**Reworking a Minibinder against a Corrinoid Adenosyltransferase**

The target is a bacterial corrinoid adenosyltransferase, or possibly one domain of it.

Target sequence: MPKLYTGAGDRGETSLFGGGTVDKTDPRVEAFGVVDELNSAIGVARSFIEDEESSLLLSTVQNRLFNLGAELATESEKASALPARISAEDVSWIEAKIDSFGSQLPPLKGFIIPGGTRASSLVQLARAICRRAERAVVALKPEVRSSEQLVPYLNRLSDLLFVLARYINFRARQSDERWLKDKPD

Starting minibinder, the first working design: MTLEELKEELKKALKELAKEFGDDEDIEEIIEYIDEIEDLEELKELGLFLADNLNVDSSNVGKEGYKKRDKFQKTFYDIVDEIAEELAKES

Folding the sequences together gives this model.
């Protein structure tokens, strides 16, 4: 039977989730699971991305999400010793990428429907999962969270994924479809 | 709270959003759509959609733009929670 694995090592992971069949309704297990799902969804989207810059950006994000997951799976007392914790610099890095990609896009008026190219559609799916991951982390008690930056990171990441999805469509000359554009008279 | 009172709360939040981020044709259309909503479940679904899809303009919004967006996002979630409380009373 497979066991849940973390970056904190086998003994630490086992301690956190206990022995035997672990209660999967534990909020930490849920939050870790959604972050893992997010990372996998980004991996799927990457497999359809042709632009090297976009692919490298998401590779960096995937590595940081692995570390974010390790923080969630590690007891708060021990998480401060983790070598690659999510920091304010990570959030600033995402903000810089949003500005870099966003400055190439026309202004957005209103809401858009996720879609377009396969890559853009899958990035939008990852964005939605990222929103759920944020909510799952927000639901954790403050003493369980190891870093003040986990929620800000996930929040900004969803913004980056939105901008990137638009960028991918823009580069492919695919129009974004607006919500409510064709409202019947 | 009544359906009509909750509709007015959501419309007020949307009008404030339009003031902060400029006029938006979609915001005006959403406000008109709210007037047509006849039950709390539909209003809740719209509020959730707004909260989850409140994206900032991609051009140079900066940290202050994200803070403003986060404030409105919380406002929409708070209104959704109020609607959910009223729905629980009806069950």
């Amino acid at each position: 039977m497979p066991k849940l694995y973390t970056g904190a090592g086998d003994r630490g992971e086992t301690s956190l989730f206990g022995g035997g069949t672990v209660d999967k309704t534990d909020p930490r297990v849920e939050a870790f699971g959604v972050v893992d799902e997010l990372n996998s969804a980004i991996g799927v989207a990457r497999s359809f991305i042709e632009d090297e810059e976009s692919s490298l950006l998401l590779s960096t994000v995937q590595n940081r999400l692995f570390n974010l997951g390790a923080e969630l799976a590690t007891e708060s007392e021990k998480a401060s010793a983790l070598p690659a914790r999510i920091s304010a610099e990570d959030v600033s890095w995402i903000e810089a990428k949003i500005d870099s990609f966003g400055s190439q896009l026309p202004p957005l008026k209103g809401f858009i429907i996720p879609g377009g190219t396969r890559a853009s559609s899958l990035v939008q799916l990852a964005r939605a999962i990222c929103r759920r991951a944020e909510r799952a982390v927000v639901a954790l008690k403050p003493e369980v969270r190891s870093s003040e930056q986990l929620v800000p990171y996930l929040n900004r990441l969803s913004d980056l994924l939105f901008v990137l999805a638009r960028y991918i469509n823009f580069r492919a000359r695919q129009s974004d479809e607006r919500w409510l554009k064709d409202k019947p008279d | 709270m009544t359906l009509e009172e909750l509709k007015e709360e959501l419309k007020k939040a949307l009008k404030e959003l339009a003031k902060e981020f400029g006029d938006d044709e979609d915001i005006e259309e959403i406000i008109e759509y709210i007037d047509e909503i006849e039950d709390l479940e539909e209003l809740k679904e719209l509020g959730l959609f707004l909260a989850d899809n409140l994206n900032v303009d991609s051009s140079n919004v900066g940290k202050e733009g994200y803070k403003k967006r986060d404030k409105f996002q919380k406002t929409f979630y708070d209104i959704v929670d109020e609607i959910a409380e009223e729905l629980a009373k009806e069950s």

Every structure and every binding outcome described here came from a structure prediction model; none was measured.

1. Round 1 made three changes in the binder's helix 4: Tyr66Phe, Asp70Glu and Tyr77Leu. Taken together, they were predicted to be roughly binding-neutral, so the working design stayed as it was. In that design, Tyr66 lay against the target's Glu95, Ile98 and Arg156. Asp70 hydrogen-bonded to Asn155 and formed a salt bridge with Arg156, while Tyr77 only grazed Arg131 and Arg135. Phe66 kept all three neighbours, Glu70 kept the salt bridge but lost the hydrogen bond, and Leu77 touched nothing steadily. The aromatic ring at 66 and the negative charge at 70 both survived, which may be why so little changed.

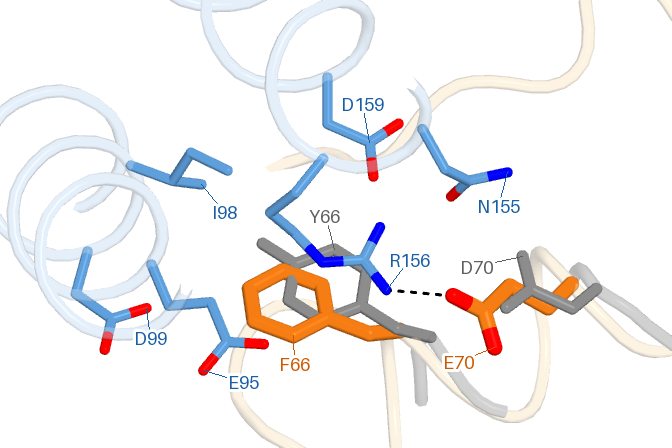
Close-up of the binder changes Tyr66Phe and Asp70Glu, with the old side chains in gray, the new ones in orange and the target's Glu95, Ile98, Asp99, Asn155, Arg156 and Asp159 in blue. Here and below, any dashes link polar atoms that lie close in one sampled model; the discussion ignores those that don't recur across predictions.

2. Round 2 combined Asn53Glu in helix 3 with Tyr66Trp and Tyr77Leu in helix 4. This variant was predicted to bind less strongly than the working design, which was kept. Asn53 had hydrogen-bonded to the target's Arg127 and rested on Phe111; Tyr66 and Tyr77 had the contacts described in round 1. The model gave no trustworthy placement for the variant, so its new contacts can't be read. The bulkier Trp may have fitted poorly at 66, but the three changes can't be separated.

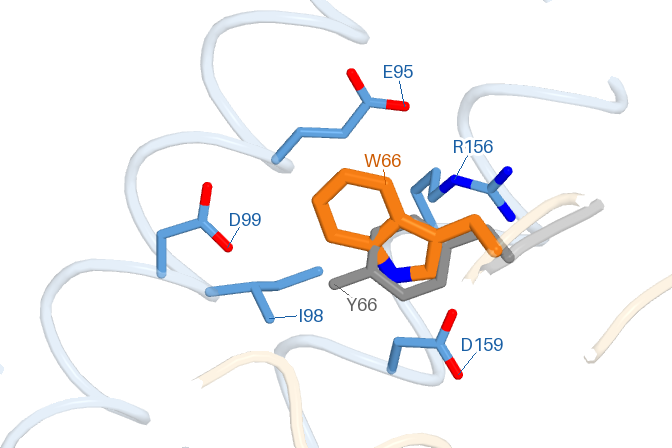
Close-up of the binder change Tyr66Trp, with the target's Glu95, Ile98, Asp99, Arg156 and Asp159.

3. Round 3 made one change, Val56Ala, in the loop between helices 3 and 4. With Ala56 adopted, the target was predicted to be held more tightly, and the change was carried forward. Val56 had made no steady contact with the target. Ala56 lay against the target's Asp159, and its backbone hydrogen-bonded to that residue. The smaller side chain probably let the loop come closer, and because this change was made alone, the predicted gain belongs to it.

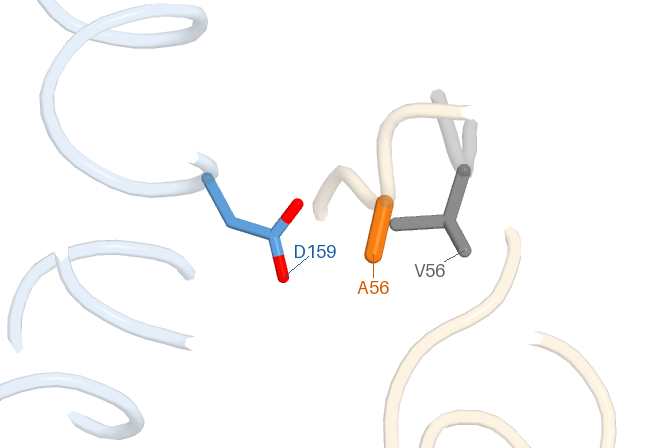
Close-up of the binder change Val56Ala, with the target's Asp159.

4. Round 4 changed helix 4 alone, with Tyr66Arg. With Arg66 in place, the binder was predicted to bind the target about as well as before, and the working design was kept. Tyr66 had been resting on the target's Glu95 and Arg156. Arg66 still touched both and added salt bridges with Glu95 and Asp99, but it also set its positive charge near that of Arg156. The attraction and the repulsion may have roughly cancelled. The backbone hydrogen bond from Ala56 to Asp159 was also lost.

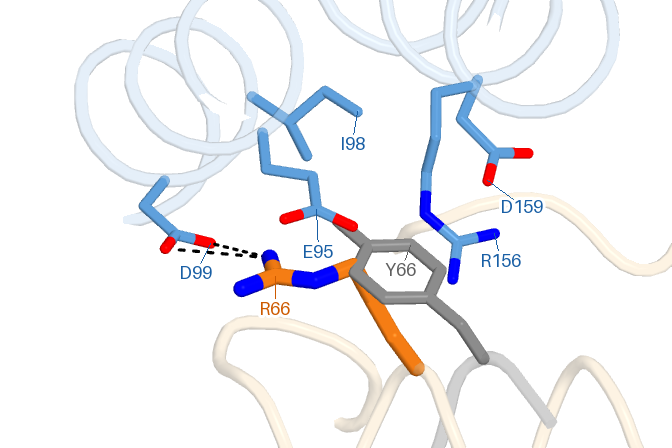
Close-up of the binder change Tyr66Arg, with the target's Glu95, Ile98, Asp99, Arg156 and Asp159.

5. Round 5 changed three acidic residues: Asp26Glu in helix 2, Asp52Phe in helix 3 and Asp70Leu in helix 4. The predicted affinity of this variant came out far behind that of the working design, which was kept. Each aspartate had formed a salt bridge with a target arginine: Asp26 with Arg178, Asp52 with Arg135 and Asp70 with Arg156. No reliable pose came back for the variant. Phe52 and Leu70 can't form salt bridges, so lost charge pairing is a likely cause, though the shares of the three changes are unknown.

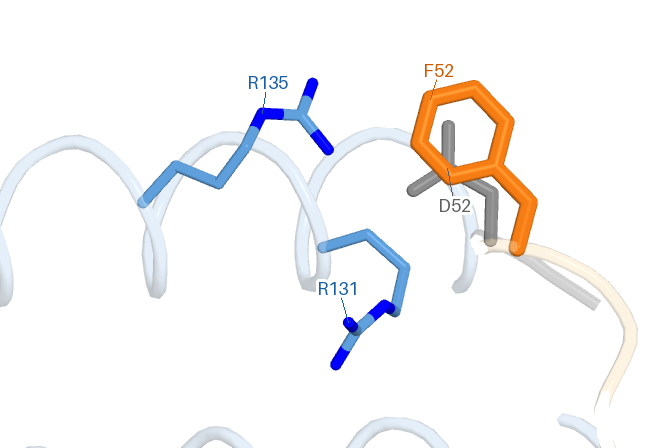
Close-up of the binder change Asp52Phe, with the variant laid onto the earlier design's pose and the target's Arg131 and Arg135 shown.

6. Round 6 brought together Asp24Glu in helix 2, Asn53Asp in helix 3 and Val61Ala in the loop before helix 4. Taken together, these changes were predicted to disfavor binding strongly, and the working design was kept. Asp24's side chain had hydrogen-bonded to the backbone of the target's Gly110, Asn53 had rested on Phe111, and Val61 had made only slight contact with Ile98 and Asp99. The variant's placement was too uncertain to interpret. A charge at 53, next to the aromatic Phe111, is one possible culprit, but nothing here isolates it.

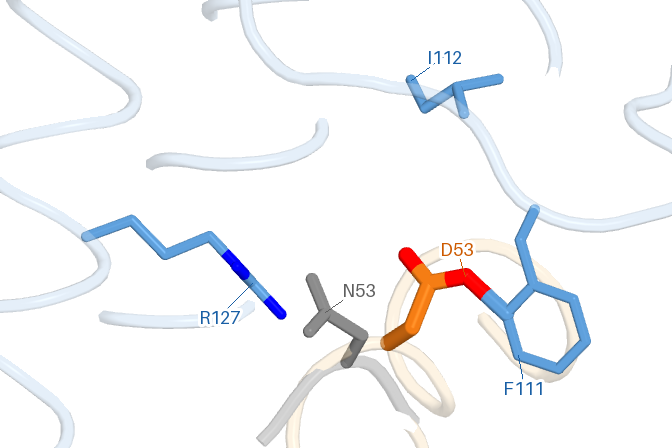
Close-up of the binder change Asn53Asp, with the target's Phe111, Ile112 and Arg127.

7. Round 7 paired Asp26Gln in helix 2 with Ser59Phe in the loop before helix 4. The variant was predicted to bind about as strongly as the working design, which stayed in place. Asp26 had formed a salt bridge with the target's Arg178 and touched Gly110 and Leu180. Gln26 gave up the salt bridge, but its side chain hydrogen-bonded to the backbone of Phe111 and Trp179. Neither Ser59 nor Phe59 touched the target steadily. The new hydrogen bonds may have made up for the lost charge pair.

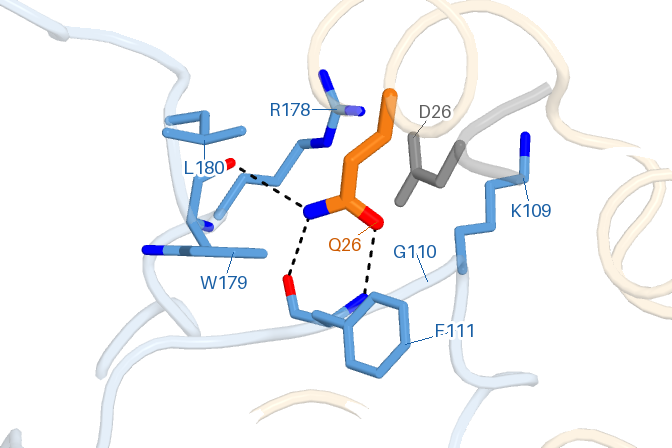
Close-up of the binder change Asp26Gln, with the target's Lys109, Gly110, Phe111, Arg178, Trp179 and Leu180.

8. Round 8 combined Asp52Trp in helix 3 with Tyr66Asn in helix 4. With both adopted, the target was predicted to be held far more weakly, so neither was kept. Asp52 had formed its salt bridge with the target's Arg135 and a backbone hydrogen bond to Arg127, while Tyr66 had covered Glu95 and Arg156. The model found no dependable pose for the variant. Trp52 carries no charge to answer Arg135, and Asn66 is smaller than Tyr; either or both could have contributed.

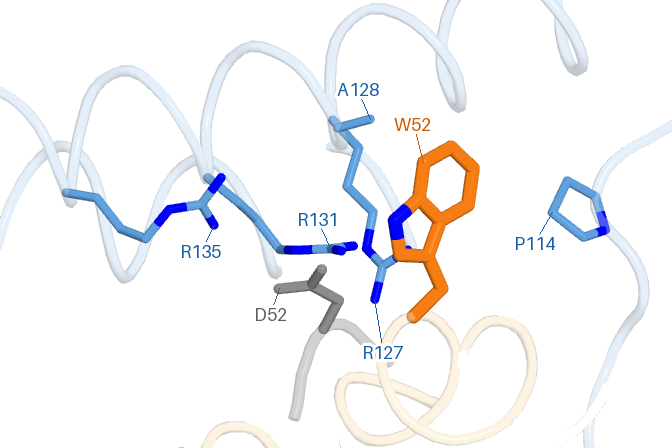
Close-up of the binder change Asp52Trp, with the target's Pro114, Arg127, Ala128, Arg131 and Arg135.

9. Round 9 tested Arg69Lys in helix 4 by itself. With Lys69 in place, the binder was predicted to bind the target about the same, and the working design was kept. Arg69 had hydrogen-bonded to the target's Asn155 and formed a salt bridge with Asp159, despite lying near the like-charged Arg156. Lys69 kept all of this, though it also came near Arg131. With the positive charge preserved, a neutral result makes sense.

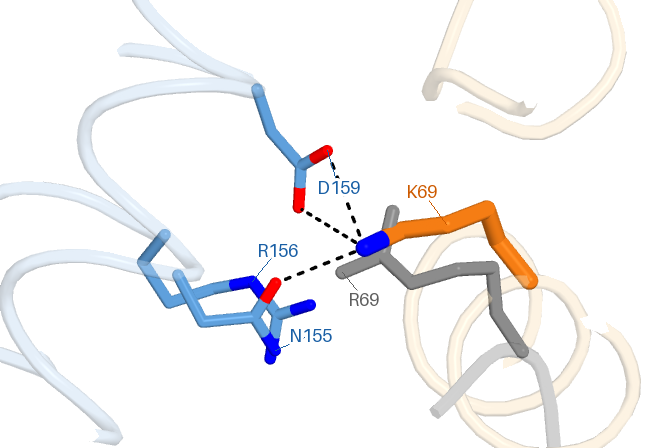
Close-up of the binder change Arg69Lys, with the target's Asn155, Arg156 and Asp159.

10. Round 10 joined Asp26Ala and Ile30Arg in helix 2 with Tyr66Trp in helix 4. The predicted affinity came out behind that of the working design, which was kept. Ile30 had been buried against the target's Phe111, Trp179 and Leu180, and Asp26 had paired with Arg178. No confident placement was available for the variant. Putting a charged Arg where a greasy side chain had met greasy neighbours probably hurt, but Ala26 and Trp66 may have contributed too.

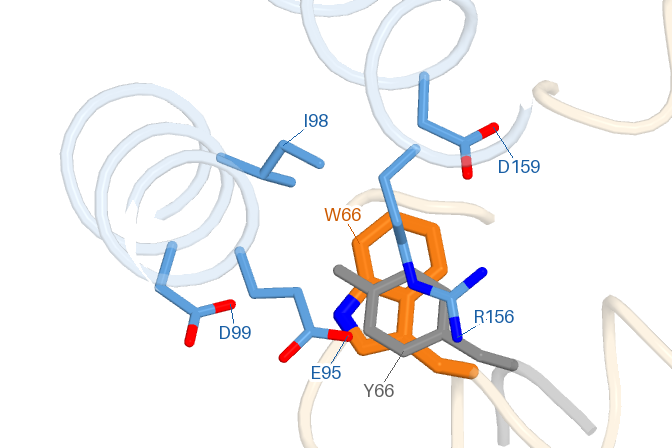
Close-up of the binder change Tyr66Trp, with the target's Glu95, Ile98, Asp99, Arg156 and Asp159.

11. Round 11 brought together Asp26Gln in helix 2 with Tyr66Arg and Arg69Lys in helix 4. As a set, they were predicted to favor binding, and all three were carried forward. Gln26 again hydrogen-bonded to the backbone of the target's Phe111 and Trp179, Arg66 formed salt bridges with Glu95 and Asp99, and Lys69 kept its salt bridge with Asp159. The pose shifted, and the binder's Asp23 gained a salt bridge with Arg178, which may have replaced the one lost from Asp26. Arg66 and Lys69 had each looked neutral alone, so the gain belongs to the combination.

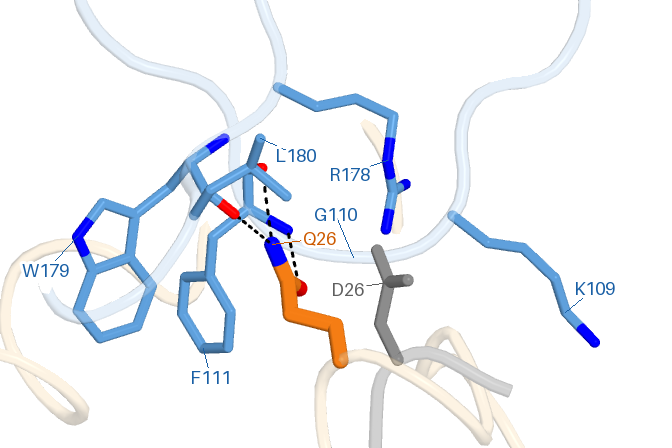
Close-up of the binder change Asp26Gln, with the target's Lys109, Gly110, Phe111, Arg178, Trp179 and Leu180.

12. Round 12 made a single change in helix 3, Phe49Leu. The variant was predicted to bind about as strongly as the working design, which was retained. Phe49 had rested on the target's Trp179, and Leu49 did the same. Either hydrophobic side chain seems enough to cover that tryptophan. Small gains and losses elsewhere, including a lost salt bridge between the binder's Asp57 and Arg166, left the overall prediction level.

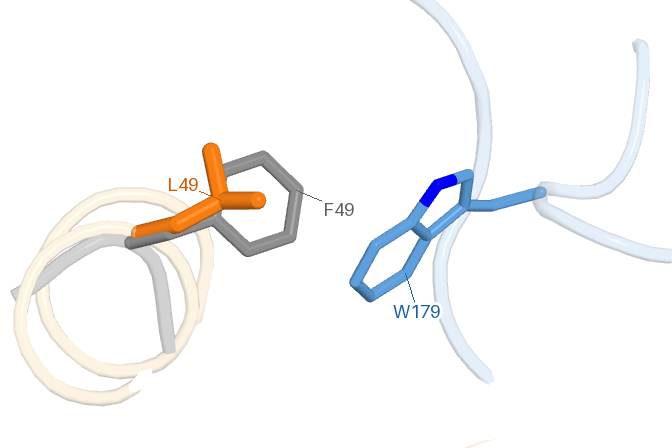
Close-up of the binder change Phe49Leu, with the target's Trp179.

13. Round 13 combined Lys15Arg in helix 1, Tyr33Ile in helix 2 and Ser59Phe in the loop before helix 4. With all three adopted, the target was predicted to be held more tightly, and they were carried forward. Tyr33 had rested on the target's Lys181; Ile33 kept that contact and added Trp179, a natural partner for a hydrophobic side chain. Positions 15 and 59 made no steady target contact before or after. The pose shifted again, and the contacts don't show how the gain was shared.

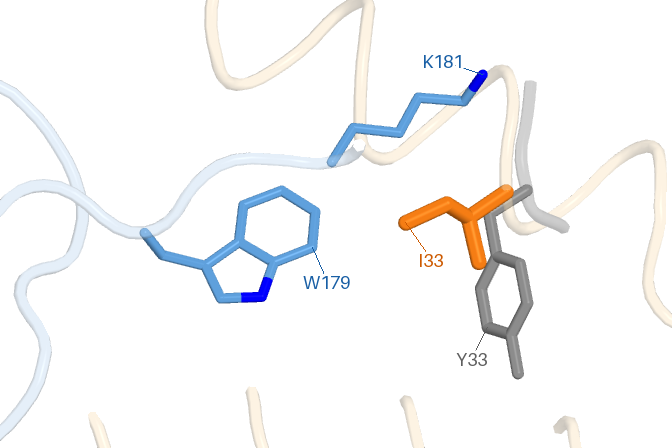
Close-up of the binder change Tyr33Ile, with the target's Trp179 and Lys181.

14. Round 14 changed Phe21Asp in the loop after helix 1, Ala56Met in the loop before helix 4, and Gln73Ile in helix 4. With these in place, the binder was predicted to bind the target worse, and the working design was kept. Phe21 had covered the target's Gly110, whereas Asp21 only brushed Lys109. Met56 left Asp159 for Lys109, Gly110 and Phe111, and Ile73 lost its light touch on Asn155. Losing a hydrophobic side chain at 21 may have mattered, but the three effects remain entangled.

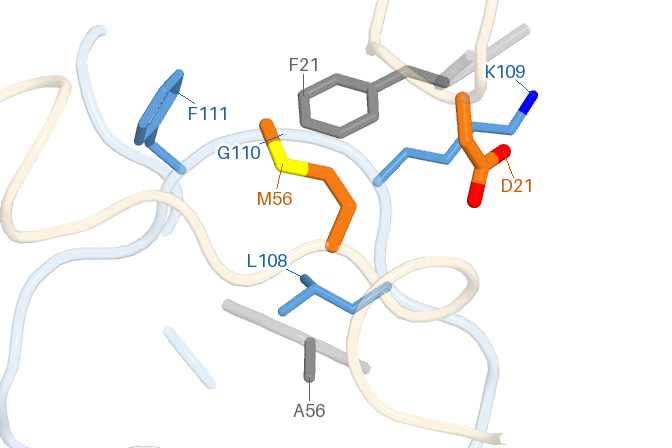
Close-up of the binder changes Ala56Met and Phe21Asp, with the old binder laid onto the new pose and the target's Leu108, Lys109, Gly110 and Phe111 shown.

15. Round 15 tried Leu50Ile alone in helix 3. Its predicted affinity came out even with that of the working design, which stayed unchanged. Leu50 had rested firmly on the target's Phe111, and Ile50 touched it only lightly. Backbone-independent chemistry changed little, since both side chains are hydrophobic and similar in size. New hydrogen bonds from the binder's Asn55 to Arg127 and from the backbone of Ala56 to Asp159 may also have offset the weaker contact.

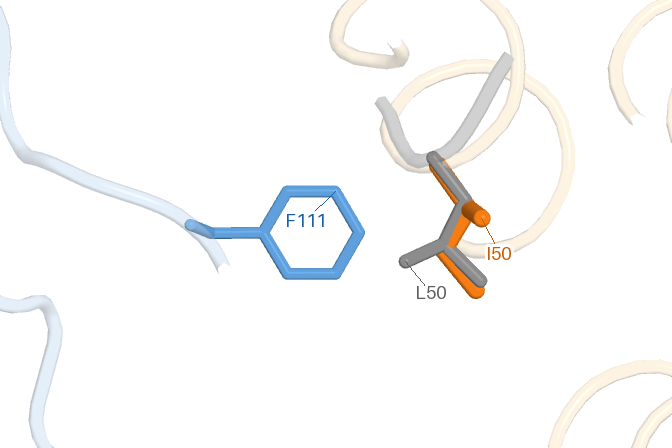
Close-up of the binder change Leu50Ile, with the target's Phe111.

16. Round 16 paired Asp52Glu in helix 3 with Asn55Ile in the following loop. Together they were predicted to disfavor binding strongly, and the working design was kept. Asp52 had formed salt bridges with the target's Arg131 and Arg135 and a backbone hydrogen bond to Arg127. Glu52 kept only the Arg135 salt bridge, and its backbone bonded to Arg131 instead. Asn55 had touched Phe162, but Ile55 made no steady contact. Keeping the negative charge was evidently not enough to rescue the pair; the longer Glu may have fitted less well, though Ile55 could share the blame.

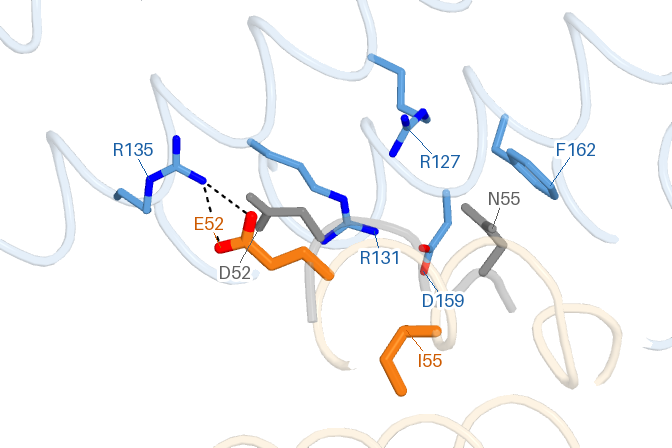
Close-up of the binder changes Asp52Glu and Asn55Ile, with the target's Arg127, Arg131, Arg135, Asp159 and Phe162.

17. Round 17 combined Asp24Glu in helix 2 with Asn60Ser in the loop before helix 4. The variant was predicted to bind more strongly than the working design, and both changes were carried forward. Neither position made steady target contact before or after. Elsewhere, the backbones of the binder's Gly22 and Asp23 gained hydrogen bonds with the backbone of the target's Lys109, and Glu29 gained a salt bridge with Arg178. Some packing by Gln26, Ala56 and Asp57 was lost. How the two changes led to this isn't clear from the contacts.

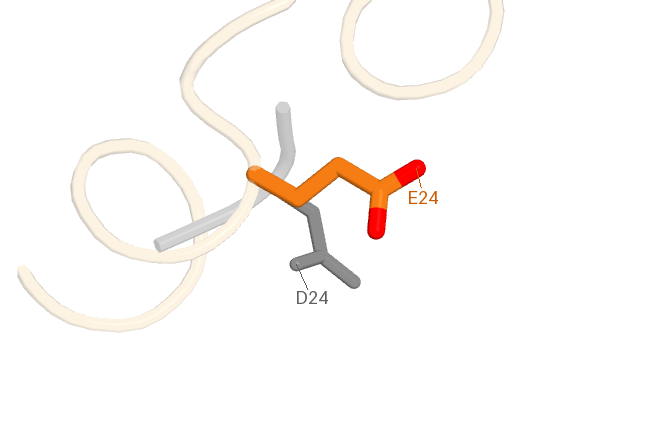
Close-up of the binder change Asp24Glu, with no target residue close enough to be drawn.

18. Round 18 made one change in helix 1, Glu20Asp. With Asp20 adopted, the target was predicted to be held equally tightly, and the working design stayed as it was. Neither Glu20 nor Asp20 made steady contact with the target, and no other contact changed. A swap between two negatively charged side chains away from the interface would be expected to do little.

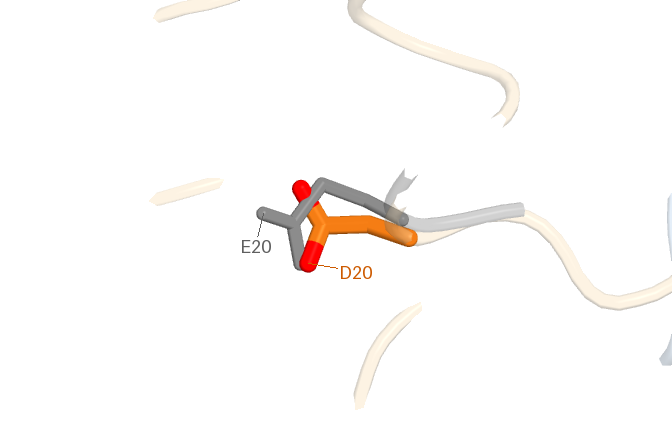
Close-up of the binder change Glu20Asp, with no target residue close enough to be drawn.

The best design overall was the one from round 17, predicted to bind far better than the starting design. It carries Lys15Arg, Asp24Glu, Asp26Gln, Tyr33Ile, Val56Ala, Ser59Phe, Asn60Ser, Tyr66Arg and Arg69Lys.

Final design: MTLEELKEELKKALRELAKEFGDEEQIEEIIEIIDEIEDLEELKELGLFLADNLNADSFSVGKEGRKKKDKFQKTFYDIVDEIAEELAKES

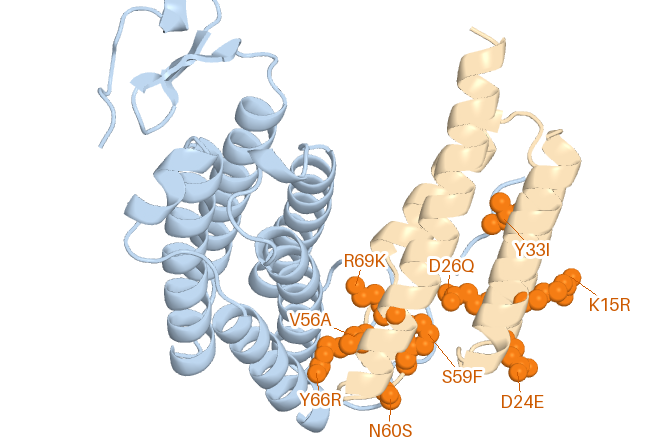
The whole final complex, with the target in pale blue, the binder in pale orange and the side chains that differ from the start shown as orange spheres.

**What this target wants from a binder**

The predictions favor a hydrophobic patch facing the target's Phe111, Trp179 and Leu180. Binder positions 30, 33, 49 and 50 supply it, helped by Phe21 and Leu54. Leu for Phe at 49 and Ile for Leu at 50 were both tolerated, while the sets that put Arg at 30 or Asp at 21 fared worse.

They also favor acidic side chains facing the target's arginines. Asp52 is the clearest case: Phe, Trp and even Glu there all appeared in variants predicted to be far worse, though always alongside other changes. Asp70 is similar, with Glu tolerated in one set and Leu part of a much weaker one. Asn53 is best left alone, since both sets that gave it a negative charge did worse.

At 26, Gln can replace Asp by bonding to the target's backbone. At 66, Arg can pair with Glu95 and Asp99, and Tyr or Phe also serves, but both sets containing Trp lost ground. Position 69 wants a positive charge to meet Asp159, from either Arg or Lys. Position 56 favors a small Ala; Met there came with a weaker prediction, though not alone.

Finally, changes that never touch the target can still accompany a predicted gain, as in round 17, so a lack of contact is no proof that a position is irrelevant.